Q: The target is a DUF4440 domain-containing protein from Bacillaceae, possibly just one domain of it, and the binder is an antibody Fv.

Target sequence: MTYDYQELNDLLANDFLEFGSSGNSYDKKAQLYAVSNRTTTNNSIQFTVTDFNIKLLASYVLLATYRTYRHNDSKLALRSSIWKLNEGKWQMIFHQGTPTT

Starting Fv: VH: QVQLQQSAAELARPGASVKMSCKASGYFADIEPIHWVKQRPGQGLEWIGYIVPLDGLAEYNQNFKDKTTLTADKSSSTAYMQLNSLTSEDSAVYYCARQGLYYAFTYWGQGTLVTVSA VL: DIVLTQSPASLAVSLGQRATISCRASESVDKDGNTWLNWFQQTPGQPPKLLIYGASNLASGVPARFSGSGSGTDFSLNIHPMEEDDTAMYFCQQNVRLPYTFGGGTKLEIK

Backbone model:
Amino acid sequence: MTYDYQELNDLLANDFLEFGSSGNSYDKKAQLYAVSNRTTTNNSIQFTVTDFNIKLLASYVLLATYRTYRHNDSKLALRSSIWKLNEGKWQMIFHQGTPTT
Amino acid sequence: QVQLQQSAAELARPGASVKMSCKASGYFADIEPIHWVKQRPGQGLEWIGYIVPLDGLAEYNQNFKDKTTLTADKSSSTAYMQLNSLTSEDSAVYYCARQGLYYAFTYWGQGTLVTVSA
Amino acid sequence: DIVLTQSPASLAVSLGQRATISCRASESVDKDGNTWLNWFQQTPGQPPKLLIYGASNLASGVPARFSGSGSGTDFSLNIHPMEEDDTAMYFCQQNVRLPYTFGGGTKLEIK
């Protein structure tokens, strides 16, 4: 998924954590830095989402799991995200993508 | 596309109760909070509260906690608001609203007019 | 609760001129690198329509003659040039924390 800086800043909780496929972890600041460094040549990235499922983990806490197909390079991934409802706003606190091909 | 369809206008007597509905459609209709907003004629807007249809959990503005009851039917992604012990102060249009990607109220129902008269 | 105070309560502006509406918050609406202040337009008999989110970001489909500015507690909505269709009520709203609150509204009309 691609977002502009403001969208990502709104969407990610302050304690956001992502585990990348390289074995590194990334926080909210790292994700915002990556987006702010993109140029006007940013390609439109298109995903097809399948197998979308939501599990309630606790009051106001959700696990989302799904599969993505990235049309730009035909990459498939399994994805998980944990979301928390903060002041009426769903924010992502965790994301992990696991490439399958 | 996200749409919010509200139930028809209500005419009621003081002391009665009314229950109105807001049906959400589109992606994430069962997990996104459905918010409720009151507007008396020619006046400002007051946030009442929200409910998440999936789990029925609600948050209330304290000023409306004793006046309103929020419920939901997750299978139809429909939220309900009941107004109790009606007085003339409850005569208003009641909107449901839903946040968009940037959390501003992008989507609004058409409103349900409640008229309380003796 | 965060109280939002709009001024003026009503405003008449000639076609083609600039209209400016102020919103002042009782507490900062900045949090986590965001400014959680939104602007709505409402014509009679219609629900509110989002104009500006995050103090200064134009909502989809809103003409560029609308603009917003401010941070912390002091905000403005600007309309330039004023057009016939801009006759409406305008509300600021904060969504930094519950309960969400609205300003009292500004009636804008053609002079």

Where is the site?

A: It spans a helical stretch of the target including E7, N9 and D10, strand residues such as I54, L62, L85, K89 and W90, and loop residues such as Y60, E87 and G88. Numbering runs sequentially along each chain, with no antibody scheme. All structures and binding outcomes here are computer predictions, not measurements.

Q: What happens with VH Y50D, in CDR-H2?

A: The mutant is predicted to bind far more weakly than the starting design. VH Y50 rests against target L85 and G88, whereas with aspartate the model finds no reliable way to dock the Fv. A short, charged side chain is probably a poor substitute for a ring on this nonpolar patch. The starting design remains the running best.

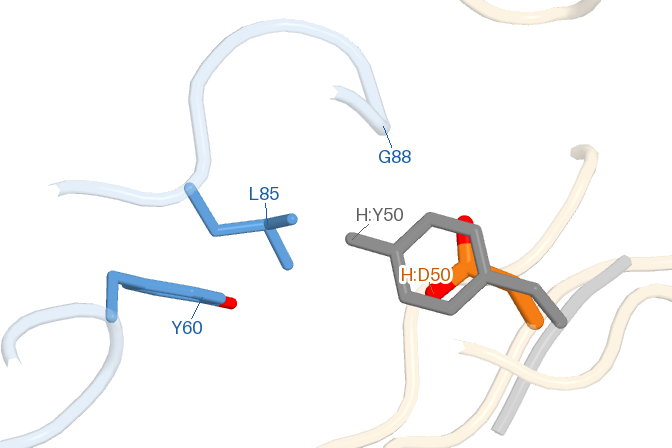
VH Y50D near target Y60, L85 and G88, with the old side chain in gray, the new one in orange and target residues in blue. Throughout, dashed lines are the polar contacts of just the one model drawn; the description keeps to bonds found in a majority of the models.

Q: And VH L101K, in CDR-H3?

A: This replacement is predicted to improve binding. Leucine lies against target E7 but offers nothing to its negative charge. Lysine keeps that contact and adds a salt bridge, which likely explains the gain. The mutant becomes the running best.

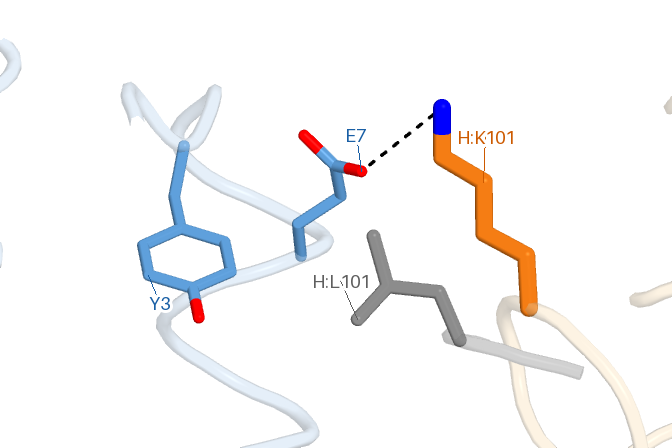
VH L101K with target Y3 and E7.

Q: How does VL Y100W, in CDR-L3, compare?

A: It is a poorer predicted binder than the running best. Like tyrosine, tryptophan hydrogen-bonds to the backbone of target E87, and it also presses against G88 and K89. VH Q99 and VH Y103 gain hydrogen bonds to the target backbone, while VL R97 loses its contact with target E87. The larger ring may disturb the local fit, but the contacts do not clearly explain the decline. Tyrosine stays.

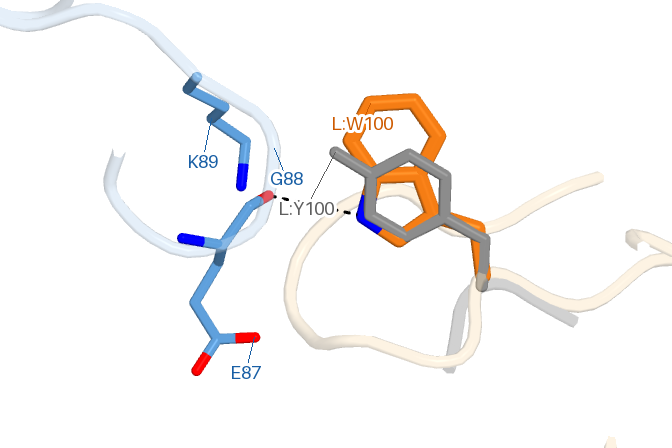
VL Y100W with target E87, G88 and K89.

Q: What about VH D55S + VH T106A + VL W36Y?

A: The modelled interface improves, and all three are carried forward. In CDR-H2, VH D55 touches target L56; serine keeps that contact, reaches target S59 and hydrogen-bonds to its backbone. In CDR-L1, tyrosine at VL 36 lies against target D10 and K89 as tryptophan does, and its hydroxyl adds a hydrogen bond to D10. VH 106, in CDR-H3, has no lasting target contact as either residue.

Elsewhere, VH L54 meets target L56, VH Q99 bonds to the backbone of target G88, and VH Y102 settles against target D10. Hydrogen bonds from VH E59 to target Y60 and from VH Y102 to target D4 disappear. The new polar contacts are plausible contributors, but no single replacement can be credited.

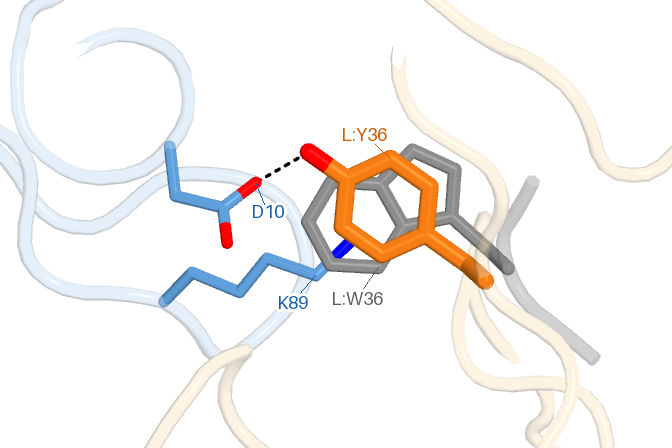
VL W36Y with target D10 and K89.

Q: What does VL L37M do, in CDR-L1?

A: Predicted binding is essentially unchanged. Neither leucine nor methionine stays in contact with the target, so this exchange of nonpolar side chains has little to act on. The running best keeps leucine.

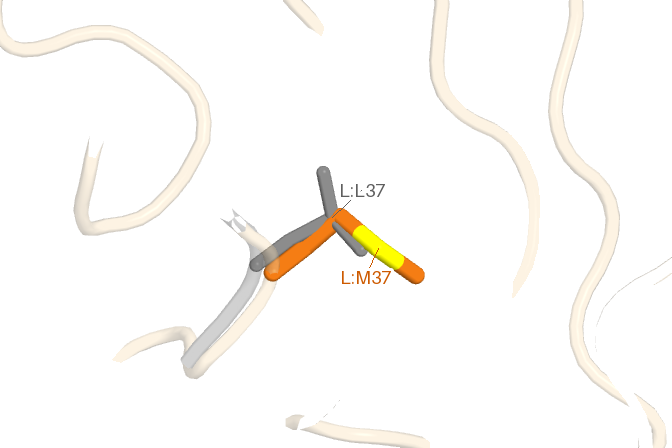
VL L37M, with no target residue near enough to be drawn.

Q: And VH Y102G, in CDR-H3?

A: This mutant is predicted to bind more tightly and becomes the running best. Tyrosine hydrogen-bonds to target Q6 and lies across Q6, E7 and D10, while glycine only grazes D10. VL N57 picks up a hydrogen bond to target Q6, and VL Y36 stops packing against target D10, though it still hydrogen-bonds to it. Contacts alone do not account for the gain. Perhaps the ring crowds the helix, or glycine lets the loop settle more comfortably.

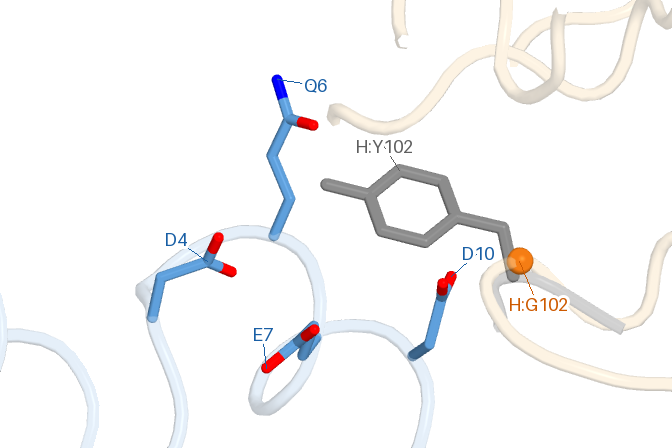
VH Y102G with target D4, Q6, E7 and D10.

Q: How does VH S55Y + VL V96D + VL L98H fare?

A: It is far inferior by the score, and none of it is kept. Tyrosine at VH 55 still touches target L56 but loses serine's contact and hydrogen bond with S59. In CDR-L3, VL 96 bonds to target K89 through its backbone as either valine or aspartate. Histidine at VL 98 retains leucine's contacts with target E87 and adds a hydrogen bond to that residue's backbone.

VH E59 regains its bond to target Y60, but VH L54 and VH L57 let go of target L56 and S59, respectively. A bulky ring may push CDR-H2 out of place, although the light-chain replacements could share the blame.

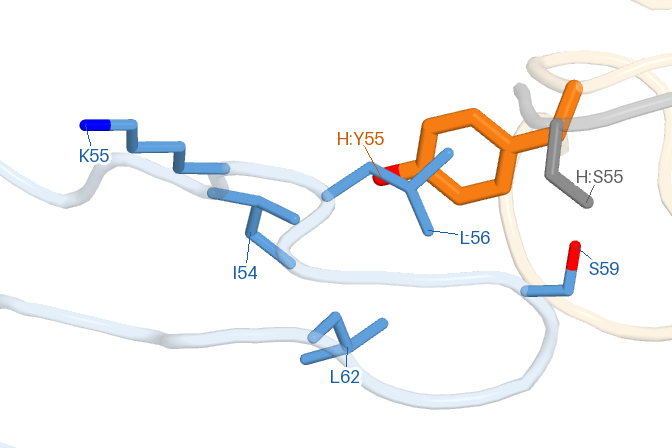
VH S55Y with target I54, K55, L56, S59 and L62.

Q: What about VL N34D, in CDR-L1?

A: The replacement is predicted to impair binding. Asparagine hydrogen-bonds to target N9, D10 and the backbone of Q6. Aspartate keeps only the bond and packing with N9, and puts a negative charge beside D10. The shapes are nearly identical, so the likely causes are repulsion and the loss of the amide's hydrogen-bond donor. Asparagine stays.

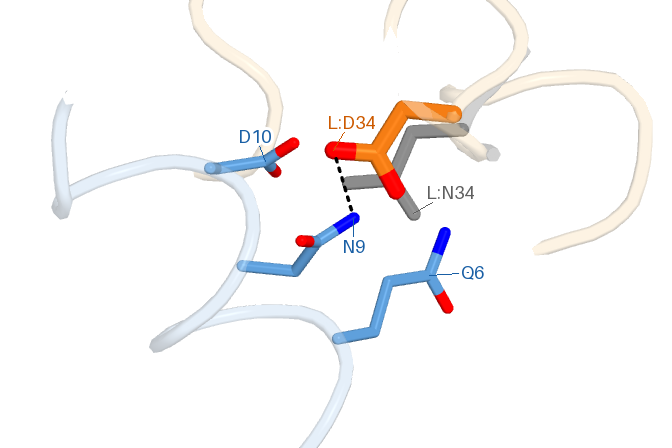
VL N34D with target Q6, N9 and D10.

Q: And VL N57Y, in CDR-L2?

A: It is about level by the score. Asparagine's hydrogen bond to target Q6 gives way to tyrosine packing against the same residue. Either contact seems to serve, and the running best is unchanged.

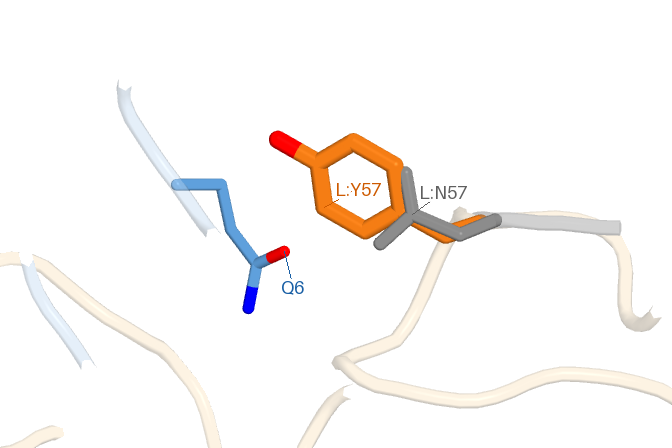
VL N57Y with target Q6.

Q: What comes of VH S55I + VH L57Y + VL L98Y?

A: The modelled interface deteriorates sharply. Isoleucine at VH 55 touches target L56 but no longer engages S59. VH L57, also in CDR-H2, sits against target S59 and Y60, whereas tyrosine there leaves both and just brushes L85. Tyrosine at VL 98 still lies against target E87 and bonds to the backbones of E87 and G88, but the bond from the binder's own backbone is lost.

VH F28 and VH P33 gain contacts with target I54 and G88, respectively. However, VH Y50 loses target L85, VH Q99 its bond to target G88, and VL Y36 its packing on target K89. This suggests a wider shift in fit that cannot be assigned to one replacement. All three are dropped.

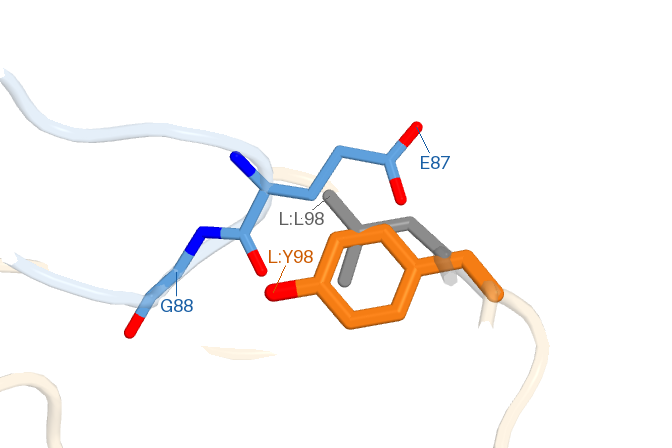
VL L98Y with target E87 and G88.

Q: What does VH F28N do, in CDR-H1?

A: Predicted binding hardly moves. Phenylalanine lies against target F52, while asparagine makes no persistent contact. The aromatic pairing apparently contributes little, though the running best retains it.

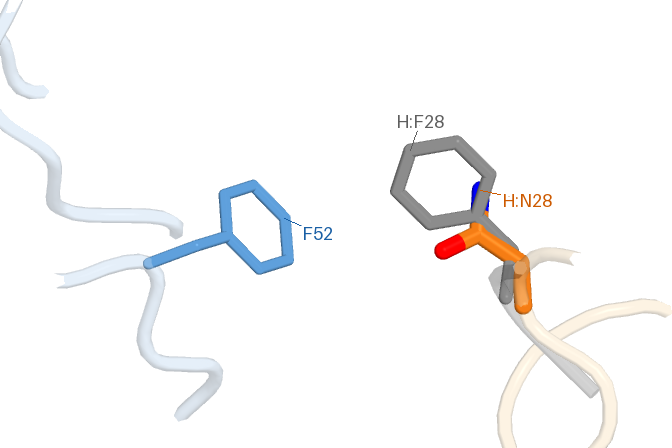
VH F28N with target F52.

Q: And VL D32T, in CDR-L1?

A: It is a comparable predicted binder and is not adopted. Threonine loses aspartate's hydrogen bond to target N14, but the bond from the binder's backbone to target N9 survives. The side-chain bond seems dispensable.

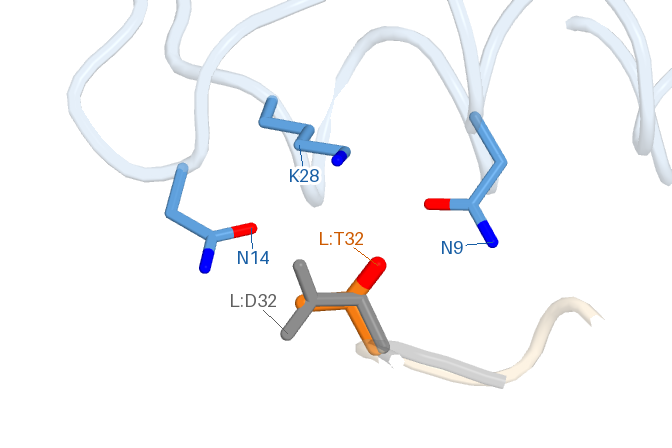
VL D32T with target N9, N14 and K28.

Q: How about VH F28L + VH Y50F + VH S55T?

A: This mutant is predicted to bind more weakly, so the running best stands. Leucine at VH 28 still meets target F52, and phenylalanine at VH 50 still covers target L85 and G88. Threonine at VH 55 keeps target L56 but loses S59 despite having a hydroxyl, and VH L54 slips off target L56. Threonine's extra methyl group may spoil the fit, consistent with tyrosine and isoleucine also losing S59. Still, the replacement is not tested alone, and the missing hydroxyl at VH 50 could matter too.

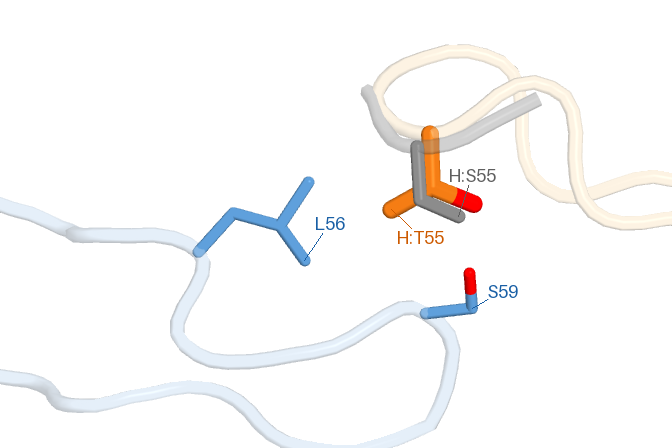
VH S55T with target L56 and S59.

Q: What about VL R97K, in CDR-L3?

A: The modelled interface is about as good as before. Arginine rests against target E87 without a salt bridge, and lysine makes only glancing contact with E87 and K89. That packing appears to matter little, at least with the positive charge preserved. Arginine stays.

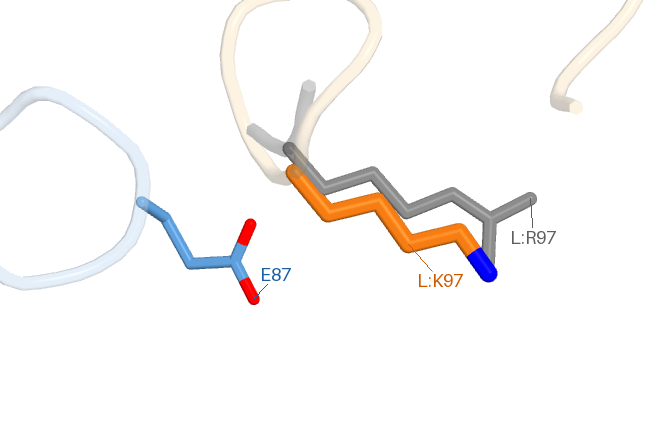
VL R97K with target E87.

Q: And VH L54I + VH Y103E + VL N95Q?

A: The combination is predicted to impair binding severely and is discarded. In CDR-H3, VH Y103 hydrogen-bonds to the backbones of target D10 and W90 and lies against D10 and K89. Glutamate retains only the K89 contact and brings like charge close to D10. In CDR-H2, VH 54 goes from packing on target L56 to skimming I54, L56 and L62. In CDR-L3, VL 95 keeps its backbone bond to target K89, but neighbouring VL V96 loses its own, while VL Y36 regains packing on target D10. The glutamate is the likeliest culprit, echoing VL N34D, though its effect is not isolated.

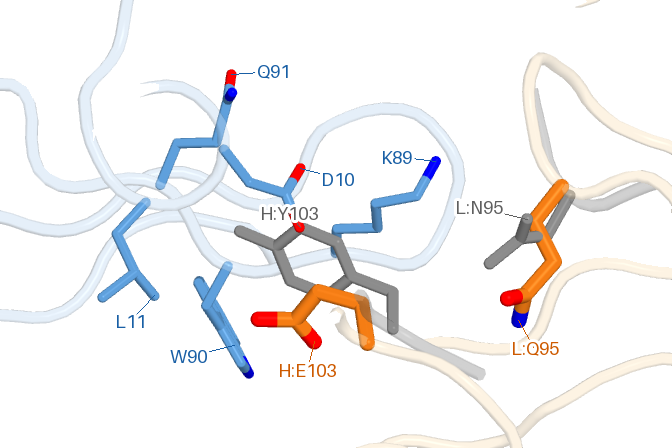
VH Y103E and VL N95Q with target D10, L11, K89, W90 and Q91.

Q: Which design comes out best overall?

A: The one carrying VH D55S + VH L101K + VH Y102G + VH T106A + VL W36Y. It is a far better predicted binder than the start, with a confidently modelled interface.

Final Fv: VH: QVQLQQSAAELARPGASVKMSCKASGYFADIEPIHWVKQRPGQGLEWIGYIVPLSGLAEYNQNFKDKTTLTADKSSSTAYMQLNSLTSEDSAVYYCARQGKGYAFAYWGQGTLVTVSA VL: DIVLTQSPASLAVSLGQRATISCRASESVDKDGNTYLNWFQQTPGQPPKLLIYGASNLASGVPARFSGSGSGTDFSLNIHPMEEDDTAMYFCQQNVRLPYTFGGGTKLEIK

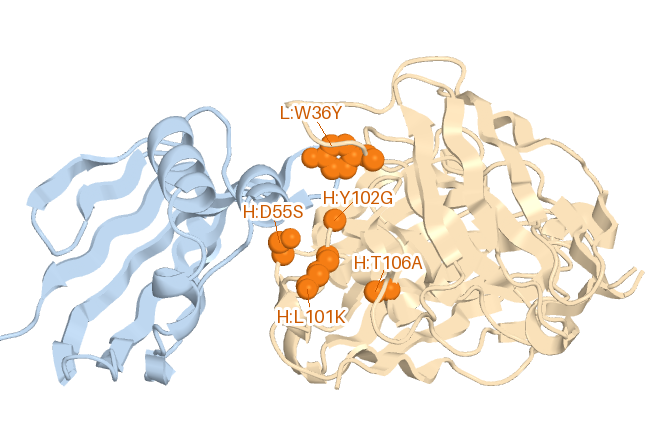
The whole final complex, with the target in pale blue, the binder in pale orange and side chains that differ from the start as orange spheres.

Q: What does this target want from a binder?

A: Along the target's acidic helix, the predictions favor a positive side chain at VH 101 for E7, a neutral amide at VL 34 for Q6, N9 and D10, and glycine over tyrosine at VH 102. Tyrosines at VL 36 and VH 103 span target D10 and K89, though the evidence for them comes from combined replacements.

Across the target's strands and loops, the favored design has an aromatic ring at VH 50 over L85 and G88, and a small serine at VH 55 for S59, flanked by leucines at VH 54 and 57. VH I31 covers target I54 and L62 but is untested. CDR-L3 holds target E87 and K89 largely through backbone hydrogen bonds, with tyrosine preferred to tryptophan at VL 100. VH 28 and VL 32, 37, 57 and 97 tolerate the replacements tried.

The predictions argue against negative charge beside target D10 or at VH 50 and, less certainly, against anything larger than serine at VH 55. They favor matched charge and a comfortable fit over simply adding contacts.